# Side-chain replacements in a nanobody directed at a cyanobacterial FeS cluster biogenesis protein

The target was an FeS cluster biogenesis domain-containing protein from Cyanobacteriota.

Target sequence: MIQLSSAAANEIERLKSKQQASHIFFRLAVKSGGCSGLYYDMSFDEAAKLGDRVVTTNGLQVVIDAESQKYVNGLTVDYSEDLMGGGFRFQNPQASVSCGCGNSFSTAKE

Starting nanobody (VHH, 122 residues): QVQLQESGGGLVQAGGSLRLSCAASGTIFSTNTSGWYRQAPGKERELVASIYKDGRTEYADSVKGRFTISRDNAKNTVYLQMNSLKPEDTAVYYCAVLIPDYRRGLELNQYWGQGTQVTVSS

Predicted starting complex, target first:
Amino acid sequence: MIQLSSAAANEIERLKSKQQASHIFFRLAVKSGGCSGLYYDMSFDEAAKLGDRVVTTNGLQVVIDAESQKYVNGLTVDYSEDLMGGGFRFQNPQASVSCGCGNSFSTAKE
Amino acid sequence: QVQLQESGGGLVQAGGSLRLSCAASGTIFSTNTSGWYRQAPGKERELVASIYKDGRTEYADSVKGRFTISRDNAKNTVYLQMNSLKPEDTAVYYCAVLIPDYRRGLELNQYWGQGTQVTVSS
Repeated sequence: MIQLSSAAANEIERLKSKQQASHIFFRLAVKSGGCSGLYYDMSFDEAAKLGDRVVTTNGLQVVIDAESQKYVNGLTVDYSEDLMGGGFRFQNPQASVSCGCGNSFSTAKE
Repeated sequence: QVQLQESGGGLVQAGGSLRLSCAASGTIFSTNTSGWYRQAPGKERELVASIYKDGRTEYADSVKGRFTISRDNAKNTVYLQMNSLKPEDTAVYYCAVLIPDYRRGLELNQYWGQGTQVTVSS
């Protein structure tokens, strides 16, 4: 389904530990918008949605809503702390076009 | 054990109204996300309406403005008010509830009712 590098999983866990809620989870969504028509949205959430799927990768549980599931199959997420102060990187085999920032993409269906 | 029972389906003429009910045992709607799906013959089951534990609601574009989901916490019942019905609304309607379990990491358990038939004649 989706793969997180150990660096990405560690950074998400670090960000999660800063949240002040007992039953939060990490959500990865694909939403309309951005320079290429679709973008990845990373958030911490307390409310599960009907049709949500939980995927475990590198010890981290990722919740993916029903509509986003078709876009994230085969997605790899990495994290790097370079001169820009760190950032998540997305590699999606379904993307036909990706924005220079890497957070926006399009598929043939878009 | 979680059990969901739908009622209120039937045959109605286009433009008419129906109210579906879903009663639950073995869980409490007010603490969980619940909603309604529908499945027409030969089509995939689709989410129609959701109600969250905080009372927020969401709807499929095809039903916005015509359908209203609500919850009666005292009766532990979720409703779907369907107005301005169209033949395209003909389907089996299923109540659903999503129950998170955090005991061994996050598990999301979704339960379904048996369904109730809604038929909209032209």

The site on the target comprised strand residues Phe25, Val54, Gln61 and Val63, loop residues His23 and Ile24, and a loop running from Glu46 to Asp52. Below, target residues are identified as such, and all others belong to the nanobody. Numbering is sequential along each chain and follows no antibody scheme. All structures and binding outcomes were computed, and none was measured.

Each variant was compared with the parent sequence, meaning the best design up to that round.

## Round 1

The starting design received tryptophan in place of Tyr52, tyrosine in place of Ala96, lysine in place of Tyr102 and serine in place of Leu106. Tyr52 had rested against target Lys49, Ala96 had grazed target Leu50, and Tyr102 had lain against target His23. Leu106 had covered target Phe25 and Val54, its backbone hydrogen-bonded to target Gln61.

The predicted effect on affinity was strongly detrimental. No reliable binding arrangement emerged. Lost nonpolar contact and added bulk were both plausible causes, but no replacement could be singled out.

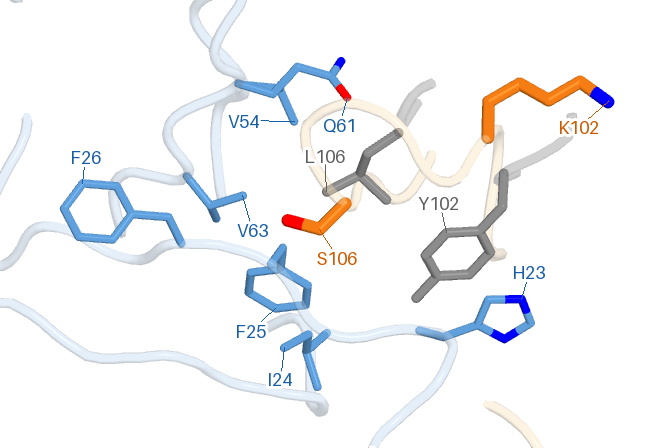
Serine in place of Leu106 and lysine in place of Tyr102, overlaid on the parent's pose near target His23, Phe25, Val54 and Gln61, with old side chains gray, new ones orange and target residues blue. These views use one predicted model apiece and draw its polar contacts as dashes; only those that persist from model to model count as bonds in the text.

## Round 2

Isoleucine was introduced in place of Tyr102, the CDR3 residue lying against target His23.

The likely effect was weaker predicted binding. Ile102 kept no stable contact with the target, suggesting that a short, branched side chain could not meet the histidine ring as a flat aromatic one had.

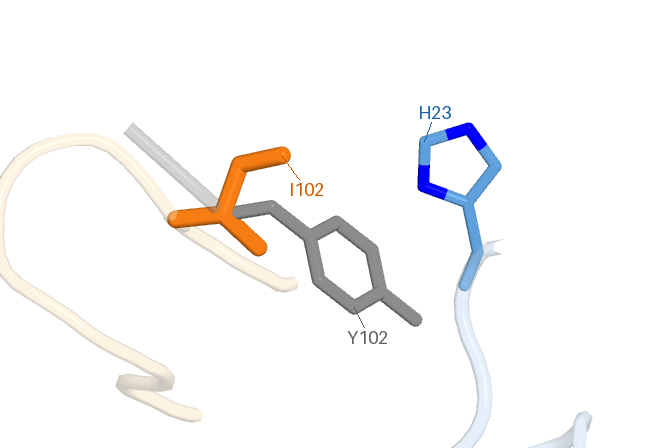
Isoleucine in place of Tyr102, with target His23.

## Round 3

This variant carried tryptophan in place of Leu106, which had contacted target Phe25 and Val54 and made a backbone hydrogen bond to target Gln61.

Its modelled binding trailed far behind that of the parent sequence. The complex could not be placed with confidence. Although the strand patch was hydrophobic, the rigid indole was probably too large to fit against it.

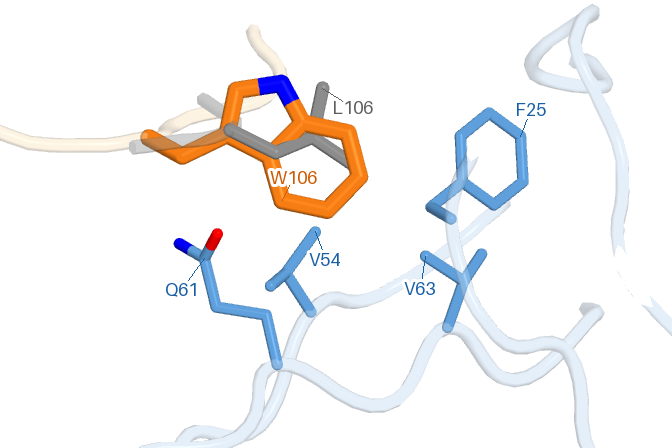
Tryptophan in place of Leu106, with target Phe25, Val54, Gln61 and Val63.

## Round 4

The replacements were tryptophan in place of Thr33, asparagine in place of Ser34, leucine in place of Gly105 and asparagine in place of Gln110. Thr33 and Gln110 had hydrogen-bonded to the backbone of target Ala48 and Gly51, respectively, and Gln110 had also leaned on target Leu50. Ser34 had brushed target Leu50, and Gly105 target Gln61.

Together they were predicted to reduce affinity sharply. No dependable model of the complex resulted. Hydrogen bonds to the target backbone demand precise reach, so altering their partners may have contributed.

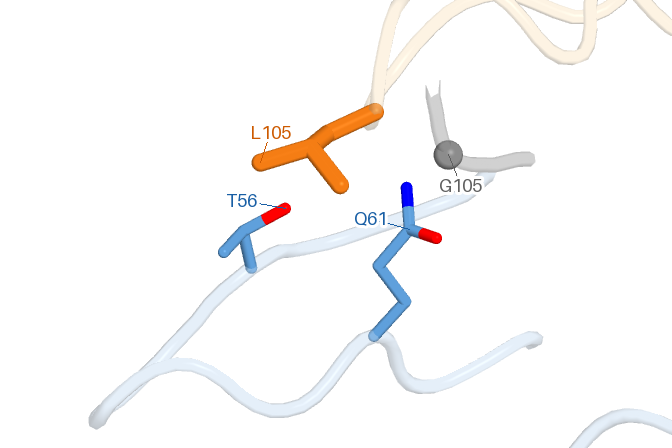
Leucine in place of Gly105, overlaid on the parent's pose, with target Thr56 and Gln61.

## Round 5

Leucine was introduced in place of both Ser34 and Gly35, with glycine in place of Tyr52 and isoleucine in place of Tyr102. The first two had lightly touched target Leu50, while the tyrosines had met target Lys49 and His23, respectively.

The variant was expected to bind far more weakly than the parent sequence. Its position on the target was unresolved. Ile102 alone had cost less in round 2, so crowding near target Leu50 or removal of the Tyr52 ring probably added to the loss.

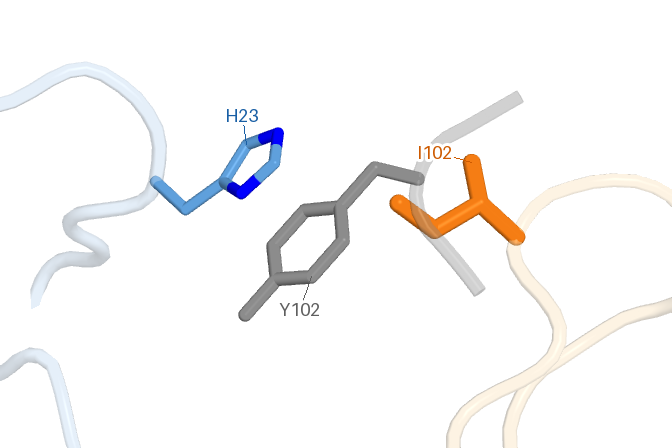
Isoleucine in place of Tyr102, overlaid on the parent's pose, with target His23.

## Round 6

Methionine was tested in place of Tyr102, the partner of target His23.

The change seemed to hurt predicted binding. Met102 only skimmed the histidine. Taken with round 2, this suggested that hydrophobic character alone was no substitute for the tyrosine's ring or hydroxyl group.

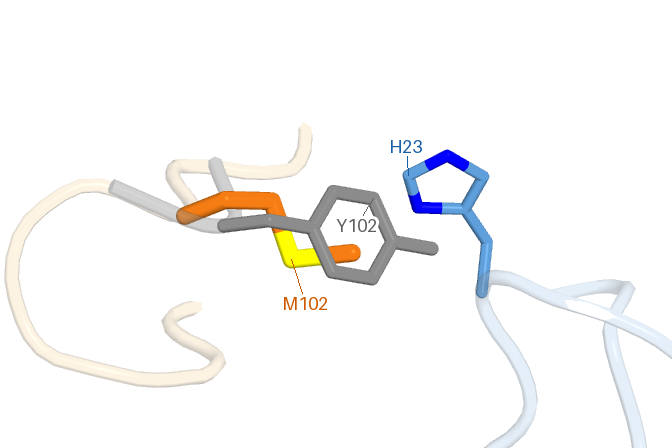
Methionine in place of Tyr102, with target His23.

## Round 7

This round combined serine in place of Thr33, glycine in place of Ser34, histidine in place of Ser50 and isoleucine in place of Leu108. Thr33 had hydrogen-bonded to the backbone of target Ala48, Ser34 and Ser50 had grazed target Leu50, and Leu108 had rested on target Asp52 and Val54.

The computed effect on affinity was highly detrimental. With no trustworthy bound structure, contacts could not explain the loss, and the replacements could not be judged separately.

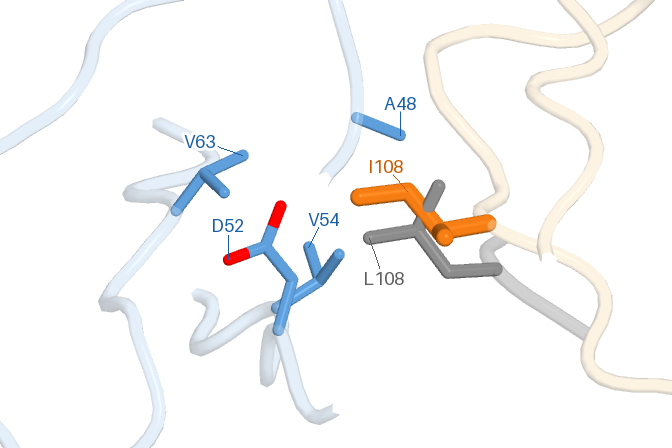
Isoleucine in place of Leu108, with target Ala48, Asp52, Val54 and Val63.

## Round 8

Tyrosine was introduced in place of Gly35, a CDR1 residue in marginal contact with target Leu50.

The likely effect was much weaker modelled binding. No convincing complex was obtained. In the parent, target Leu50 nestled among Tyr37, Leu47, Leu98 and Gln110, and a ring at position 35 may have filled the space it needed.

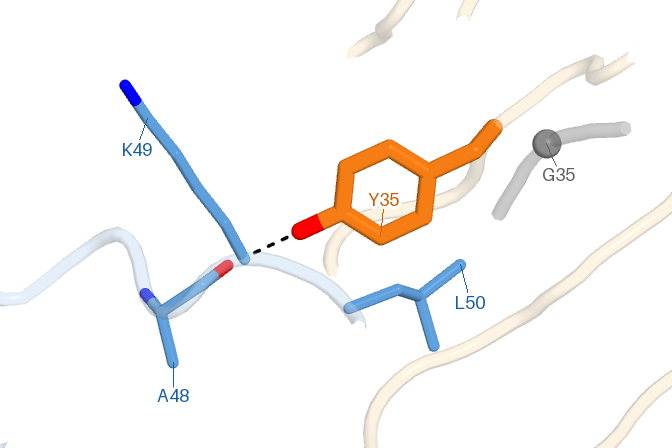
Tyrosine in place of Gly35, with target Ala48, Lys49 and Leu50.

## Round 9

The variant had proline in place of Ala96, which had just reached target Leu50 from the base of CDR3.

Predicted binding fell far short of that of the parent sequence, and the bound geometry was uncertain. Proline lacks an amide hydrogen and restricts the backbone, so it may have distorted the strand leading into CDR3.

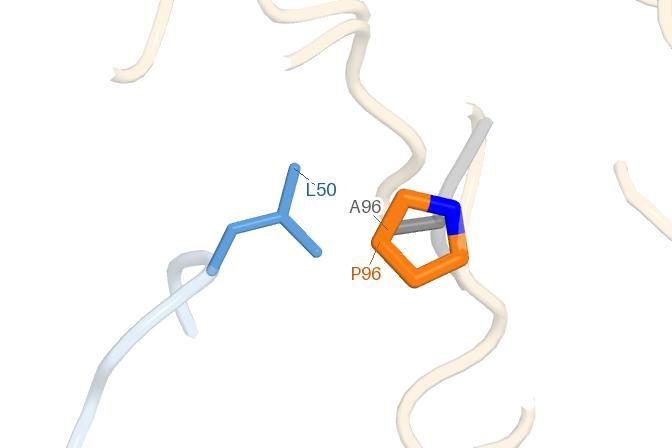
Proline in place of Ala96, overlaid on the parent's pose, with target Leu50.

## Round 10

The replacements were tryptophan in place of Thr33, methionine in place of Val97, histidine in place of Tyr102 and asparagine in place of Leu106. Thr33 had hydrogen-bonded to target Ala48, Val97 had brushed target Leu50, Tyr102 had met target His23, and Leu106 had engaged target Phe25, Val54 and Gln61.

The set greatly reduced computed affinity. No reliable interface was found. A polar amide facing the hydrophobic strand patch and a bulky ring beside the target loop were possible, unseparated causes.

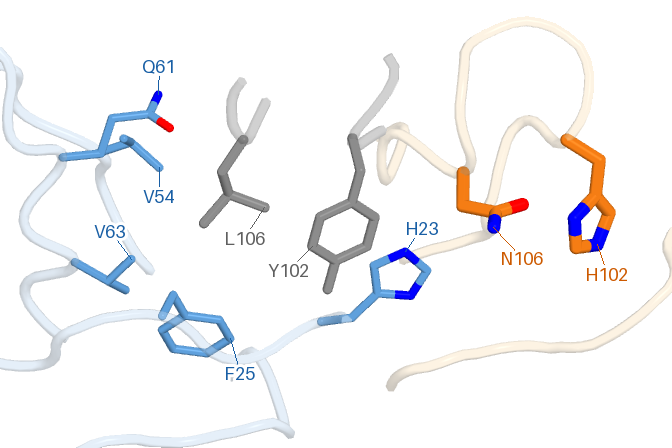
Asparagine in place of Leu106 and histidine in place of Tyr102, overlaid on the parent's pose, with target His23, Phe25, Val54 and Gln61.

## Round 11

Valine was introduced in place of Pro100, a CDR3 residue with no persistent target contact.

The variant was expected to bind more tightly than the parent sequence, and it became the new parent. Val100 made only glancing contact with target Ala48. That seemed too little to explain the gain, and releasing the proline's backbone constraint may have let CDR3 settle more favorably.

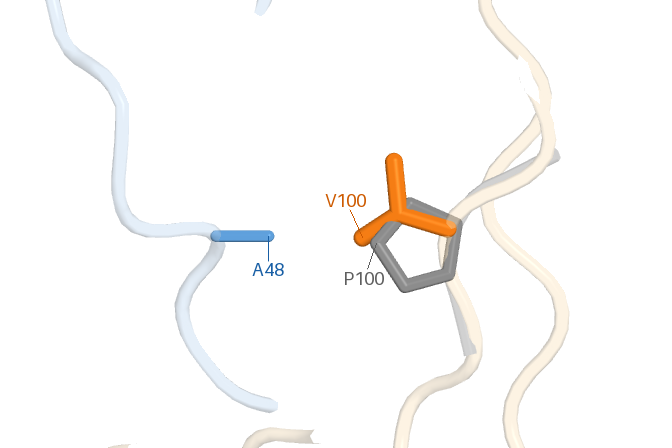
Valine in place of Pro100, with target Ala48.

## Round 12

With Val100 retained, serine was tested in place of Val97, which had lightly touched target Leu50.

The change appeared to hurt predicted binding badly, and the nanobody could not be confidently positioned. Because the original contact was so slight, the valine may have mattered mainly as nonpolar support for the base of CDR3.

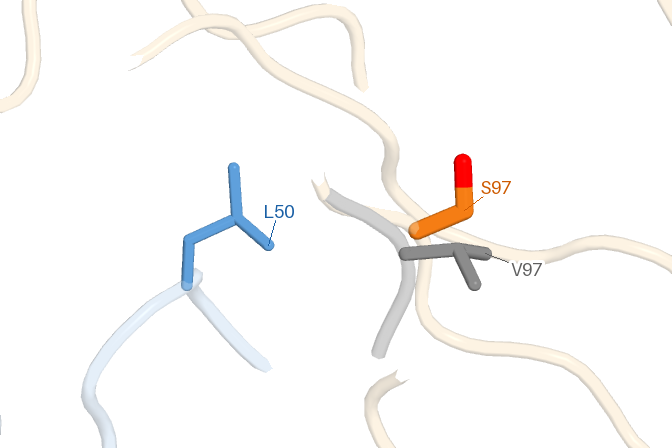
Serine in place of Val97, overlaid on the parent's pose, with target Leu50.

## Round 13

This variant carried aspartate in place of Thr31, asparagine in place of Thr33, phenylalanine in place of Tyr52 and valine in place of Leu98. Thr31 had lacked a stable partner, Thr33 had hydrogen-bonded to the backbone of target Ala48, and Tyr52 had rested against target Lys49. Leu98 had spanned target Ala48, Lys49 and Leu50.

The expected effect on affinity was detrimental. Asn33 kept the hydrogen bond and pressed against target Ala48, and Val98 preserved the leucine's contacts. Val100 and Leu108 gained packing against target Ala48, as did Leu106 against target Gln61. Phe52, however, lost hold of target Lys49, and Asp31 found no partner. The lost lysine contact or the added charge may have outweighed the gains.

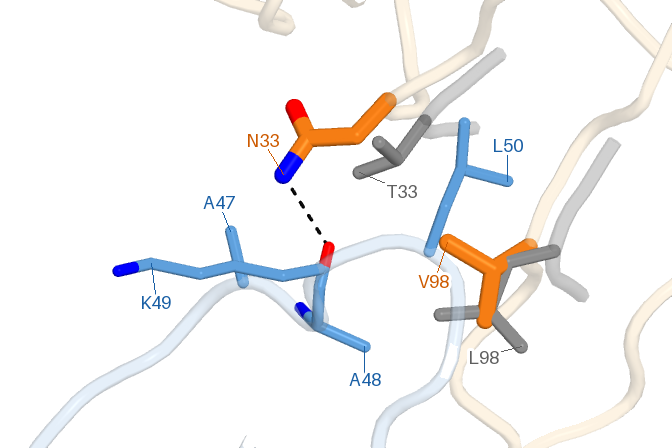
Valine in place of Leu98 and asparagine in place of Thr33, with target Ala47, Ala48, Lys49 and Leu50.

## Round 14

Isoleucine was introduced in place of Leu106, which had covered target Phe25 and Val54 and hydrogen-bonded to target Gln61.

Predicted binding became neither appreciably stronger nor weaker, and the parent sequence was kept. Ile106 retained target Phe25 and the backbone hydrogen bond, while trading packing against target Val54 for target Gln61. An equally sized aliphatic side chain apparently made an even exchange.

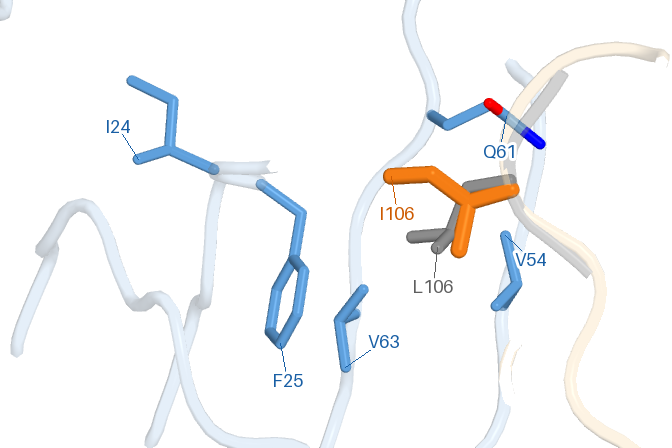
Isoleucine in place of Leu106, with target Phe25, Val54, Gln61 and Val63.

## Round 15

The replacements were aspartate in place of Asn32, arginine in place of Lys53, alanine in place of Leu98 and isoleucine in place of Leu108. Asn32 had made no lasting contact, and Lys53 had scarcely reached target Glu46. Leu98 had lain along target Ala48 to Leu50, and Leu108 against target Asp52 and Val54.

Modelled binding surpassed that of the parent sequence, and all four were carried forward. Arg53 formed a salt bridge with target Glu46, and Ile108 added target Ala48 and Val63 to the leucine's contacts. Ala98 kept only target Leu50, and Asp32 remained unengaged. Elsewhere, Tyr102 gained a hydrogen bond to the backbone of target Ile24, Val100 settled against target Ala48, and Leu106 against target Gln61.

Arginine's longer reach plausibly enabled the charge pairing, and the smaller residue at 98 may have let CDR3 sit closer, although no contribution was isolated. The presence of Ile108 here suggested that the loss in round 7 had depended on the replacements accompanying it.

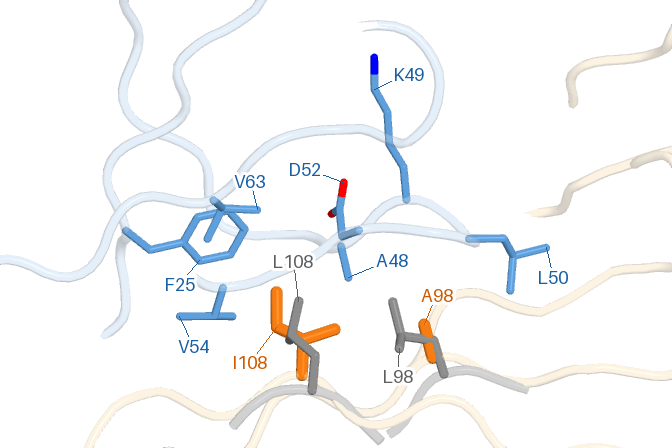
Isoleucine in place of Leu108 and alanine in place of Leu98, with target Ala48, Leu50, Asp52, Val54 and Val63.

## Round 16

The new parent received leucine in place of Ser34, isoleucine in place of Ser50, tryptophan in place of Tyr52 and tyrosine in place of Gly105. Both serines had grazed target Leu50, Tyr52 had leaned on target Lys49, and Gly105 had brushed target Gln61.

These replacements were predicted to reduce affinity severely and were discarded. No credible complex emerged. Every side chain had been enlarged, making crowding a reasonable inference, though its location was unknown.

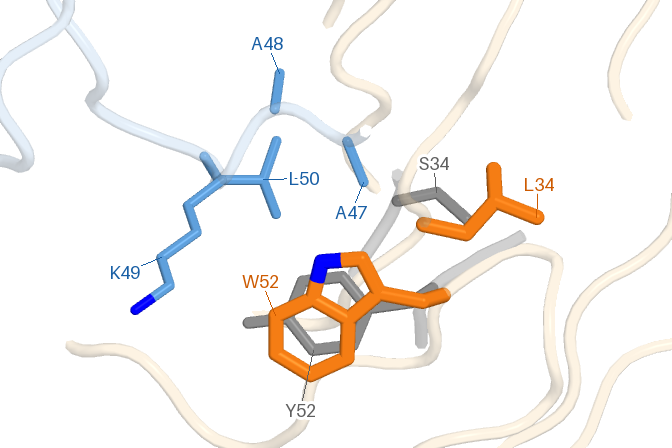
Tryptophan in place of Tyr52 and leucine in place of Ser34, with target Ala47, Ala48, Lys49 and Leu50.

## Final design and the preferences of the site

The best design was the round 15 variant, which combined Val100 with Asp32, Arg53, Ala98 and Ile108. Its predicted binding was far better than that of the starting design, and its interface was modelled with moderate confidence.

Final sequence: QVQLQESGGGLVQAGGSLRLSCAASGTIFSTDTSGWYRQAPGKERELVASIYRDGRTEYADSVKGRFTISRDNAKNTVYLQMNSLKPEDTAVYYCAVAIVDYRRGLEINQYWGQGTQVTVSS

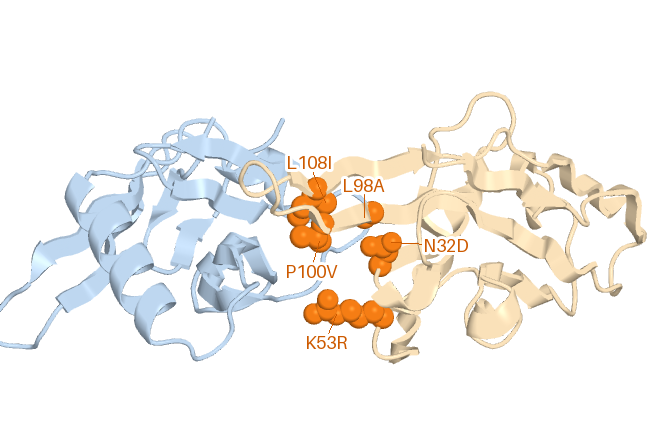
The whole final complex, with the target pale blue, the nanobody pale orange and side chains differing from the start as orange spheres.

Along the target loop, the predictions favored a cradle for target Leu50, built from framework Tyr37 and Leu47, an aliphatic residue at 98, and Gln110. Polar Thr33 and Gln110 hydrogen-bonded to the backbone of target Ala48 and Gly51, and Tyr52 lay against target Lys49. Valine was preferred to proline at 100, beside target Ala48. Arginine at 53, tested only in combination, paired with target Glu46.

Over the target strands, the predictions favored medium-sized aliphatic side chains: leucine or isoleucine at 106 against target Phe25 and Gln61, and, in the best design, isoleucine at 108 against target Val54 and Val63. Beside target His23, tyrosine at 102 was preferred to isoleucine or methionine.

They disfavored tyrosine at 35, tryptophan at 106, proline at 96 and serine at 97. Combinations that enlarged the small residues around target Leu50 also fared poorly, which argued for keeping positions 34, 35, 50 and 96 small.